A nanobody against a DUF4242 protein, substitution by substitution

Our target is a DUF4242 domain-containing protein from a Chloroflexota bacterium. The site spans several strands and the helices and loops around them, mixing hydrophobic side chains with polar and charged ones.

The target sequence is: MPMFLDHHKIVPPPAMVEESRKAIKAGAKSPQGVKGVNGFYSSTESWCLTEAPNAKAVHDYHDAMGIKMGPGDVTEVKSIV

We start from this nanobody, numbered sequentially rather than by an antibody scheme: QVQLVESGGGLVQPGGSLRLSCAASGSIFSKSIMGWYRQAPGKQRELVAHILPTGRTYYADSVKGRFTISRDNAKNTVYLQMNSLKPEDTAVYYCNEIDAEYAPFSIFGGPNFGSWGQGTQVTVSS

Folding the sequences together gives this model.
């Protein structure tokens, strides 16, 4: 299944990081079929790695949640490992 | 600490209507994404509808045209008007609250993401 890297200019609070770790291990999927694979964050920004059927599913998920995604904020990627 | 209390569930005949309410406390309600989820026995919890702080709504395909989500920020309450009910709508309905600022992380949230009520039973029986 294709993978996508999403960029956001917000940092998750510590409690949300812990809940995210549990959810990734559980393999939860959104109604659009988007599954969180991993997440990365710095002091100011974050990135979400997801699996989804296609880029449209990723965009539909963000639209449904009211998250604005600009050009280049969702990138199809391949993992080296 | 956010607290959510659902009400309005019950037993109804097919084709009937129910209105669910969820009263919220301990949050900045006007900045929250409010949602309704449901869980039938033996199934995973699924999104029914949610409403953004802007008032924009999203519905699962299975309920479009039959259910309407709305919010009253003055009363810190979200509603789900359920019309044309079917036996397939039988489930425990849960209210959910998410701080809209952190919406991007909801993809990782799983069953514990945000705040949840205790649920209200809706039974549609022929």

Everything we say about binding, structures and outcomes alike, comes from computational prediction, not measurement. Each design is built on the best so far, the baseline, and compared with it.

We begin in the binder's CDR3 with I107F, which is expected to reduce affinity. The isoleucine lies against the target's V34 and Y61, and its backbone hydrogen-bonds to Y61. The new design cannot be placed reliably, so we can only infer that a rigid ring fits this spot poorly.

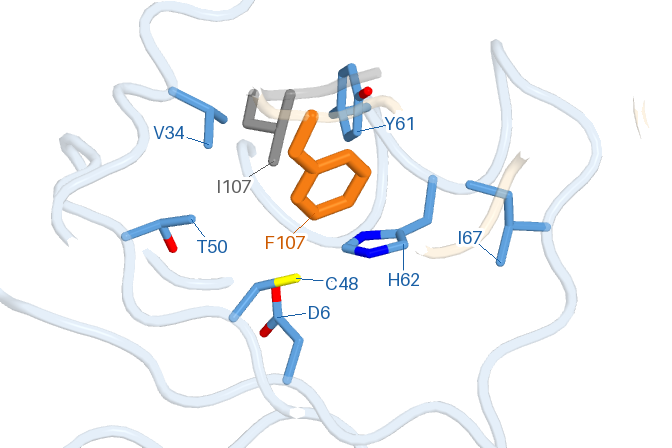
I107F overlaid on the baseline pose near target V34 and Y61, with the old side chain gray, the new one orange and target residues blue. Throughout, dashed lines are the polar contacts of just the one model drawn; the description keeps to bonds found in a majority of the models.

Next come Y102R and F108L, and predicted affinity falls. The binder's Y102 rests on the target's I10, P13 and M16, while F108 reaches S20, I24, C48 and their neighbors. Arginine seems a poor match for that first, hydrophobic patch, but with an uncertain pose and paired substitutions, we cannot assign blame.

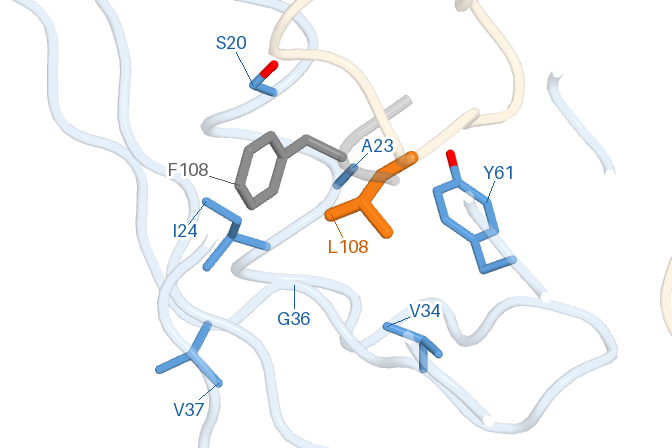
F108L overlaid on the baseline pose near target S20, I24 and G36.

F105Y with G110E is also expected to reduce affinity. The binder's F105 nestles among target I10, V11, P12, M16 and S46, whereas G110 only grazes A23 and A28. No dependable complex emerges. A hydroxyl in mostly nonpolar surroundings could be costly, as could losing a flexible glycine.

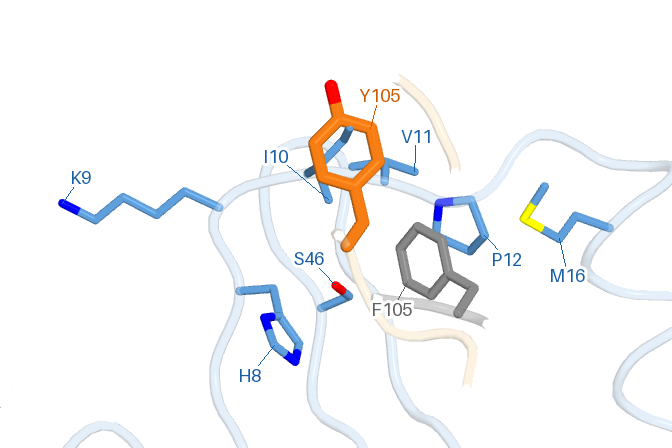
F105Y overlaid on the baseline pose near target I10, V11, P12 and M16.

With F108Y and G109P, we again expect reduced affinity. Tyrosine adds a hydroxyl to the ring lying by target I24 and C48, and proline stiffens the loop where glycine brushes target A23. The new contacts are unresolved, and either substitution could matter.

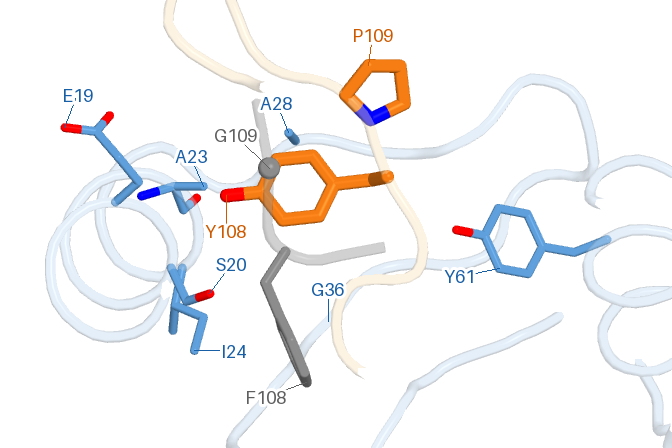
F108Y and G109P overlaid on the baseline pose near target S20, A23 and I24.

Moving to CDR2, R56S and Y58K leave expected affinity about the same. In the baseline, the binder's R56 forms a salt bridge with target D63, and Y58 hydrogen-bonds to Q32 and leans on A64. Perhaps these interactions are dispensable, though the new pose is too uncertain to show whether anything replaces them. We keep the baseline.

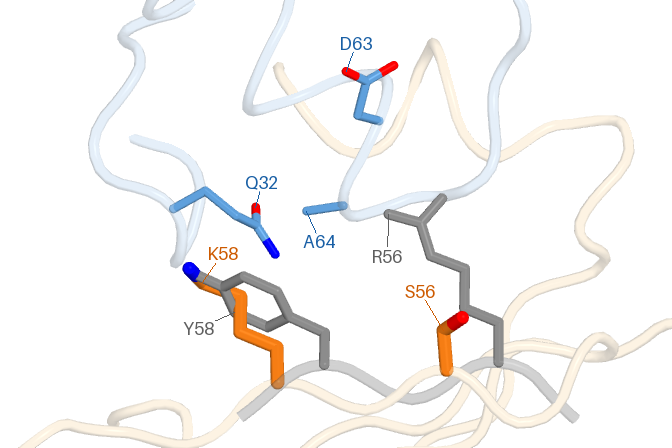
R56S and Y58K beside target Q32, D63 and A64.

What about L52I with F108Y? Predicted affinity hardly moves, and the baseline stays. The binder's L52 covers target M65 and G66, and isoleucine preserves its hydrophobic character. We have no trustworthy new contacts, but tyrosine at binder position 108 looks tolerable here, casting some suspicion on G109P earlier.

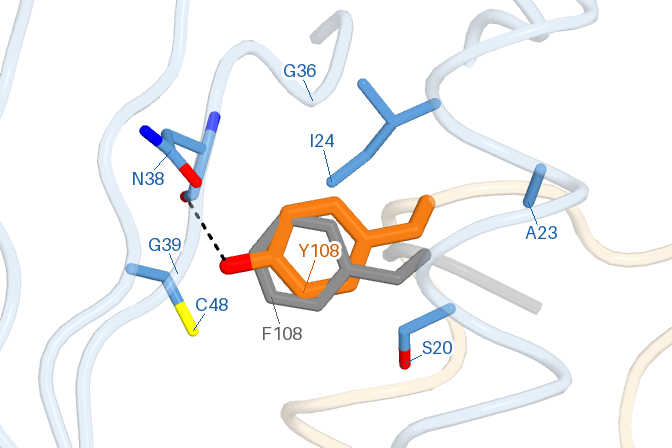
F108Y near target S20, I24, N38 and C48.

Combining L52Q, P104T, F108W and F113Y is expected to reduce affinity. The original side chains meet the target at M65, at H8 and I67, around C48, and at M16, respectively. The replacements add polarity or bulk to largely hydrophobic contacts. That may explain the loss, although the binding geometry is unclear.

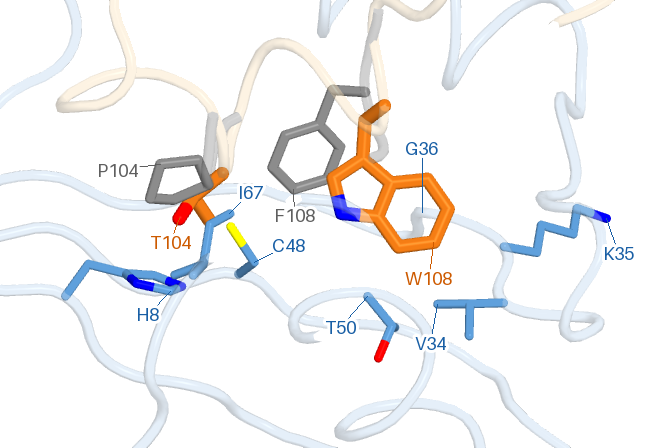
F108W and P104T near target H8, C48, T50 and I67.

The pair H50F and P104F likewise lowers predicted affinity. The binder's H50 hydrogen-bonds to the backbone of target A64, which a phenylalanine side chain cannot do. A large ring replacing P104 might also crowd target H8 and I67. Without a settled pose, both remain conjectures.

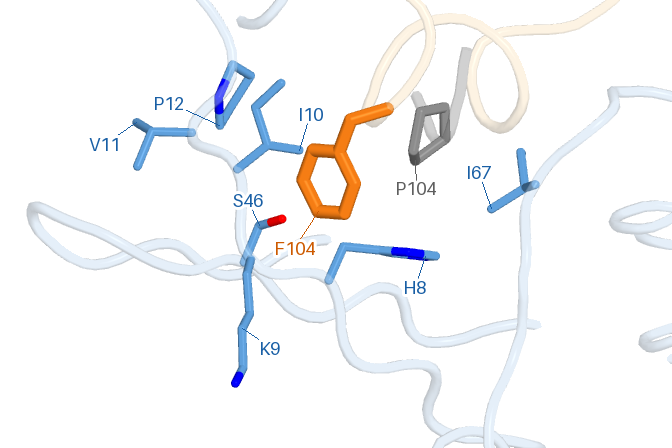
P104F overlaid on the baseline pose near target H8, I10 and I67.

Now take F108L alone. It is expected to enhance affinity and becomes the baseline. Leucine keeps the contacts with target S20, I24, N38 and C48, giving up G36 and G39. Meanwhile the binder's I107 gains target C48 and T50, and S106 adds a backbone hydrogen bond to Y61, although binder Y58 loses its bond to Q32. The smaller side chain may let the neighboring loop settle closer. In hindsight, Y102R is the likelier liability in the earlier pair.

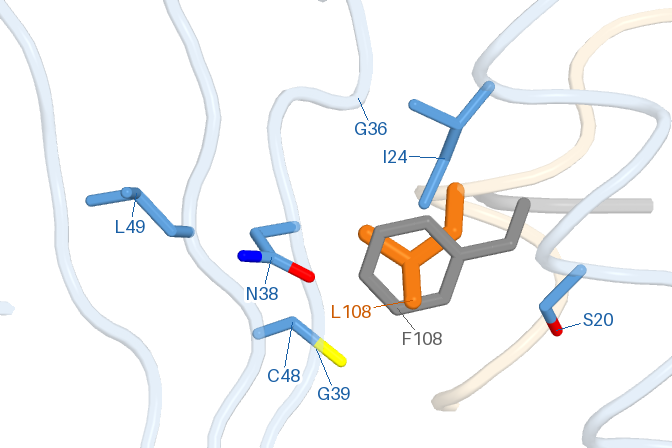
F108L among target S20, I24, N38 and C48.

From there, Y58N, S106P, L108F and N112A together are expected to reduce affinity sharply. The binder's Y58 now contacts target D63 and A64, S106 hydrogen-bonds to Y61, and N112 only skims E19 and A26. The variant's pose is unreliable. Restoring phenylalanine undoes our gain, and proline may disturb the bonds to target Y61, but we cannot separate these effects.

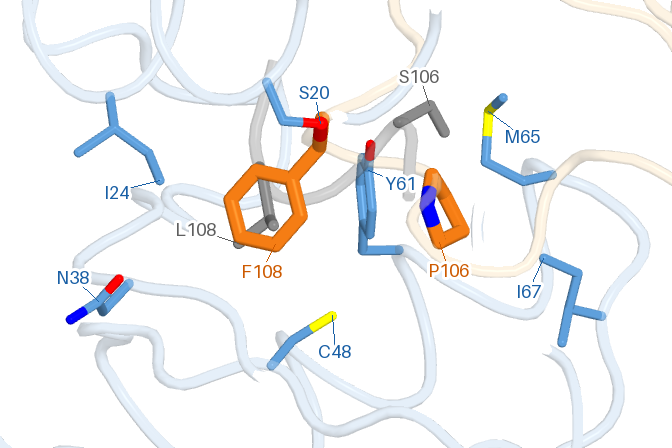
L108F and S106P near target I24, C48 and Y61.

For I33N with I107F, the predicted loss is large. Asparagine replaces a hydrophobic CDR1 contact with target M65, and the ring replaces an isoleucine fitted against target V34, C48, T50 and Y61. We cannot locate the new side chains with confidence, but the result agrees with I107F alone.

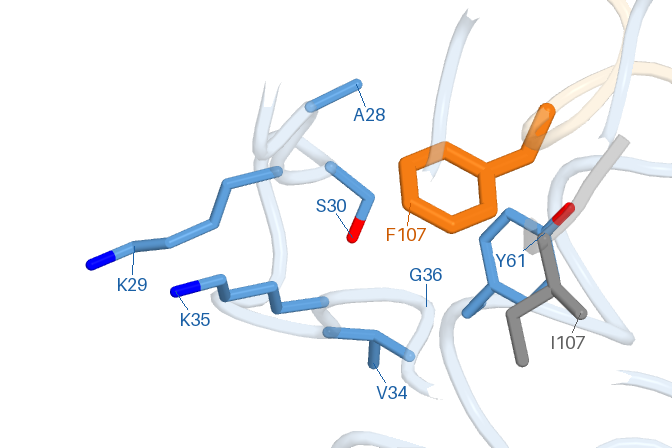
I107F near target V34, K35, G36 and Y61.

S106P by itself is expected to reduce affinity greatly. Serine bonds to target Y61 through both side chain and backbone. Proline has neither a hydroxyl nor a backbone NH, and it restricts the loop's shape. These are plausible causes, given no firm pose, and this substitution could account for much of the earlier loss that included it.

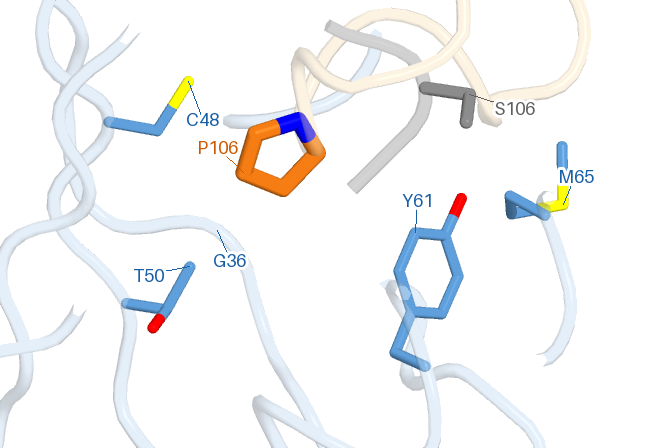
S106P overlaid on the baseline pose near target Y61 and M65.

Next we combine Y58K, E101I, F105V and I107Y, and expected affinity drops steeply. The binder's Y58 sits by target D63 and A64, and E101 just reaches I10. Valine probably underfills the space F105 occupies between target I10 and M16, while tyrosine brings another ring to binder position 107. The pose is again uncertain, so no single cause stands out.

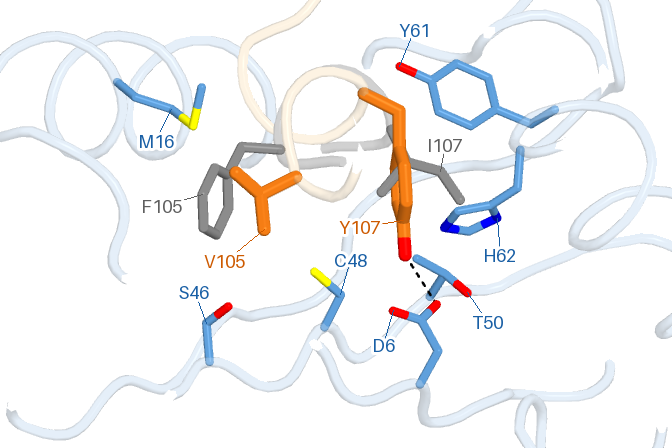
I107Y and F105V near target M16, S46, T50 and Y61.

A large reduction in affinity is also expected from Y58N, F105H, L108I and N112D. Histidine is more polar than the phenylalanine against target V11 and P12, and isoleucine branches differently from the leucine against I24 and C48. The other substitutions alter contacts near target D63 and E19. With no credible complex, their shares remain unknown.

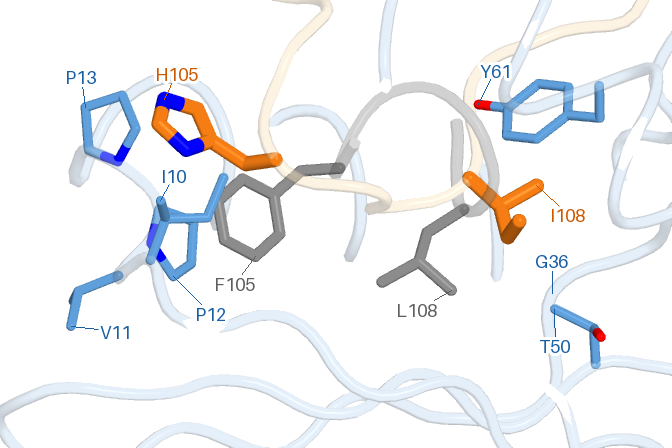
L108I and F105H near target I10, V11, P12 and Y61.

Now consider P104A with I107K. This design is expected to enhance affinity, and we carry both forward. The lysine forms a salt bridge with target D6 and lies along C48, T50, Y61 and H62, keeping the backbone bond to Y61. Alanine retains target H8 but loses I67, and binder L108 lets go of I24. Lysine's flexible hydrocarbon stem and charged tip plausibly suit a hydrophobic stretch ending in an aspartate, though the lysine is not tested alone.

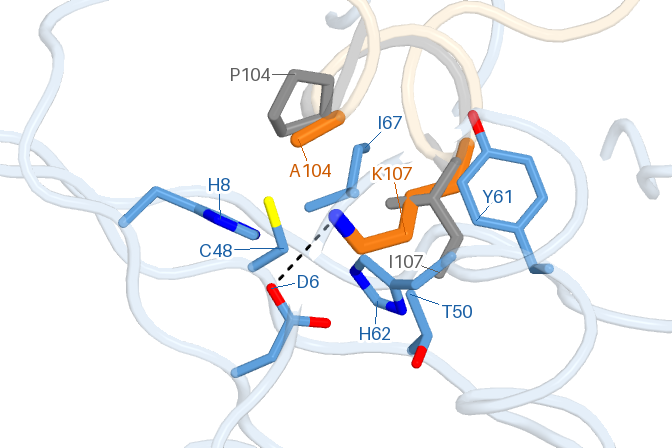
I107K and P104A near target D6, H8, T50 and Y61.

Making Y58V, A104P, S106G and G109V is expected to enhance affinity further, giving a new baseline. V58 keeps the contact with target A64, the restored P104 regains I67, and V109 lightly brushes the helix from M16 to A23. G106 bonds to target Y61 through its backbone, while binder K107 loses its own backbone bond there. Binder H50 and I98 also gain contact with target M65. Credit is shared, but the serine hydroxyl appears dispensable, suggesting that proline's trouble at binder position 106 lies in the backbone.

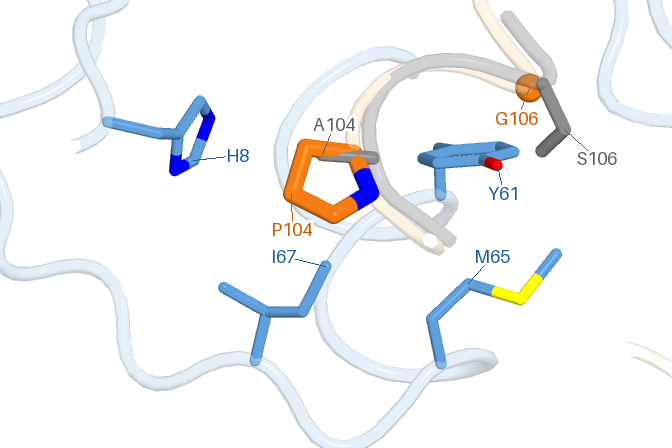
A104P and S106G near target H8, Y61, M65 and I67.

That design is the best overall, with a confidently modelled interface and far better predicted affinity than the start. It carries Y58V, S106G, I107K, F108L and G109V.

Its sequence is: QVQLVESGGGLVQPGGSLRLSCAASGSIFSKSIMGWYRQAPGKQRELVAHILPTGRTVYADSVKGRFTISRDNAKNTVYLQMNSLKPEDTAVYYCNEIDAEYAPFGKLVGPNFGSWGQGTQVTVSS

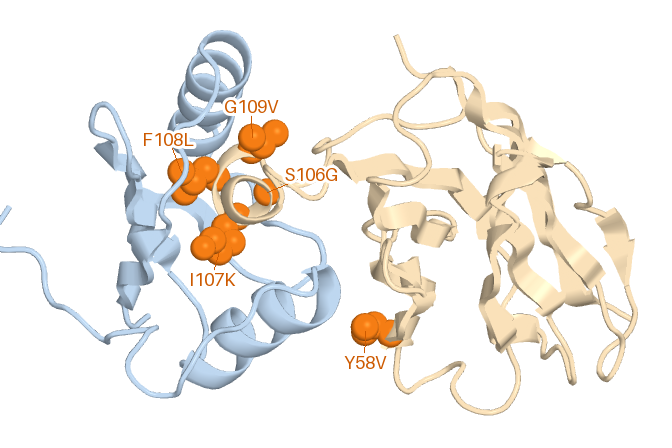
The final complex, with the target pale blue, the binder pale orange and side chains that differ from the start as orange spheres.

So what does this target want? The predictions favor an interface carried by CDR3. Binder Y102 and F105 lay aromatic rings over the target's hydrophobic patch from I10 to M16, and P104 fits against H8 and I67. Binder position 106 suits a small residue whose backbone can bond to target Y61. Position 107 suits a long, positive side chain reaching target D6, and position 108 favors leucine over phenylalanine beside target C48. In support, binder I33, H50, L52 and I98 gather around target M65, with H50 bonding to the A64 backbone, while positions 56 and 58 seem more forgiving.

The predictions argue most clearly against proline at binder position 106 and phenylalanine at 107. More tentatively, since these substitutions only come in combinations, they discourage arginine at 102, a large ring at 104, and smaller or more polar replacements for F105.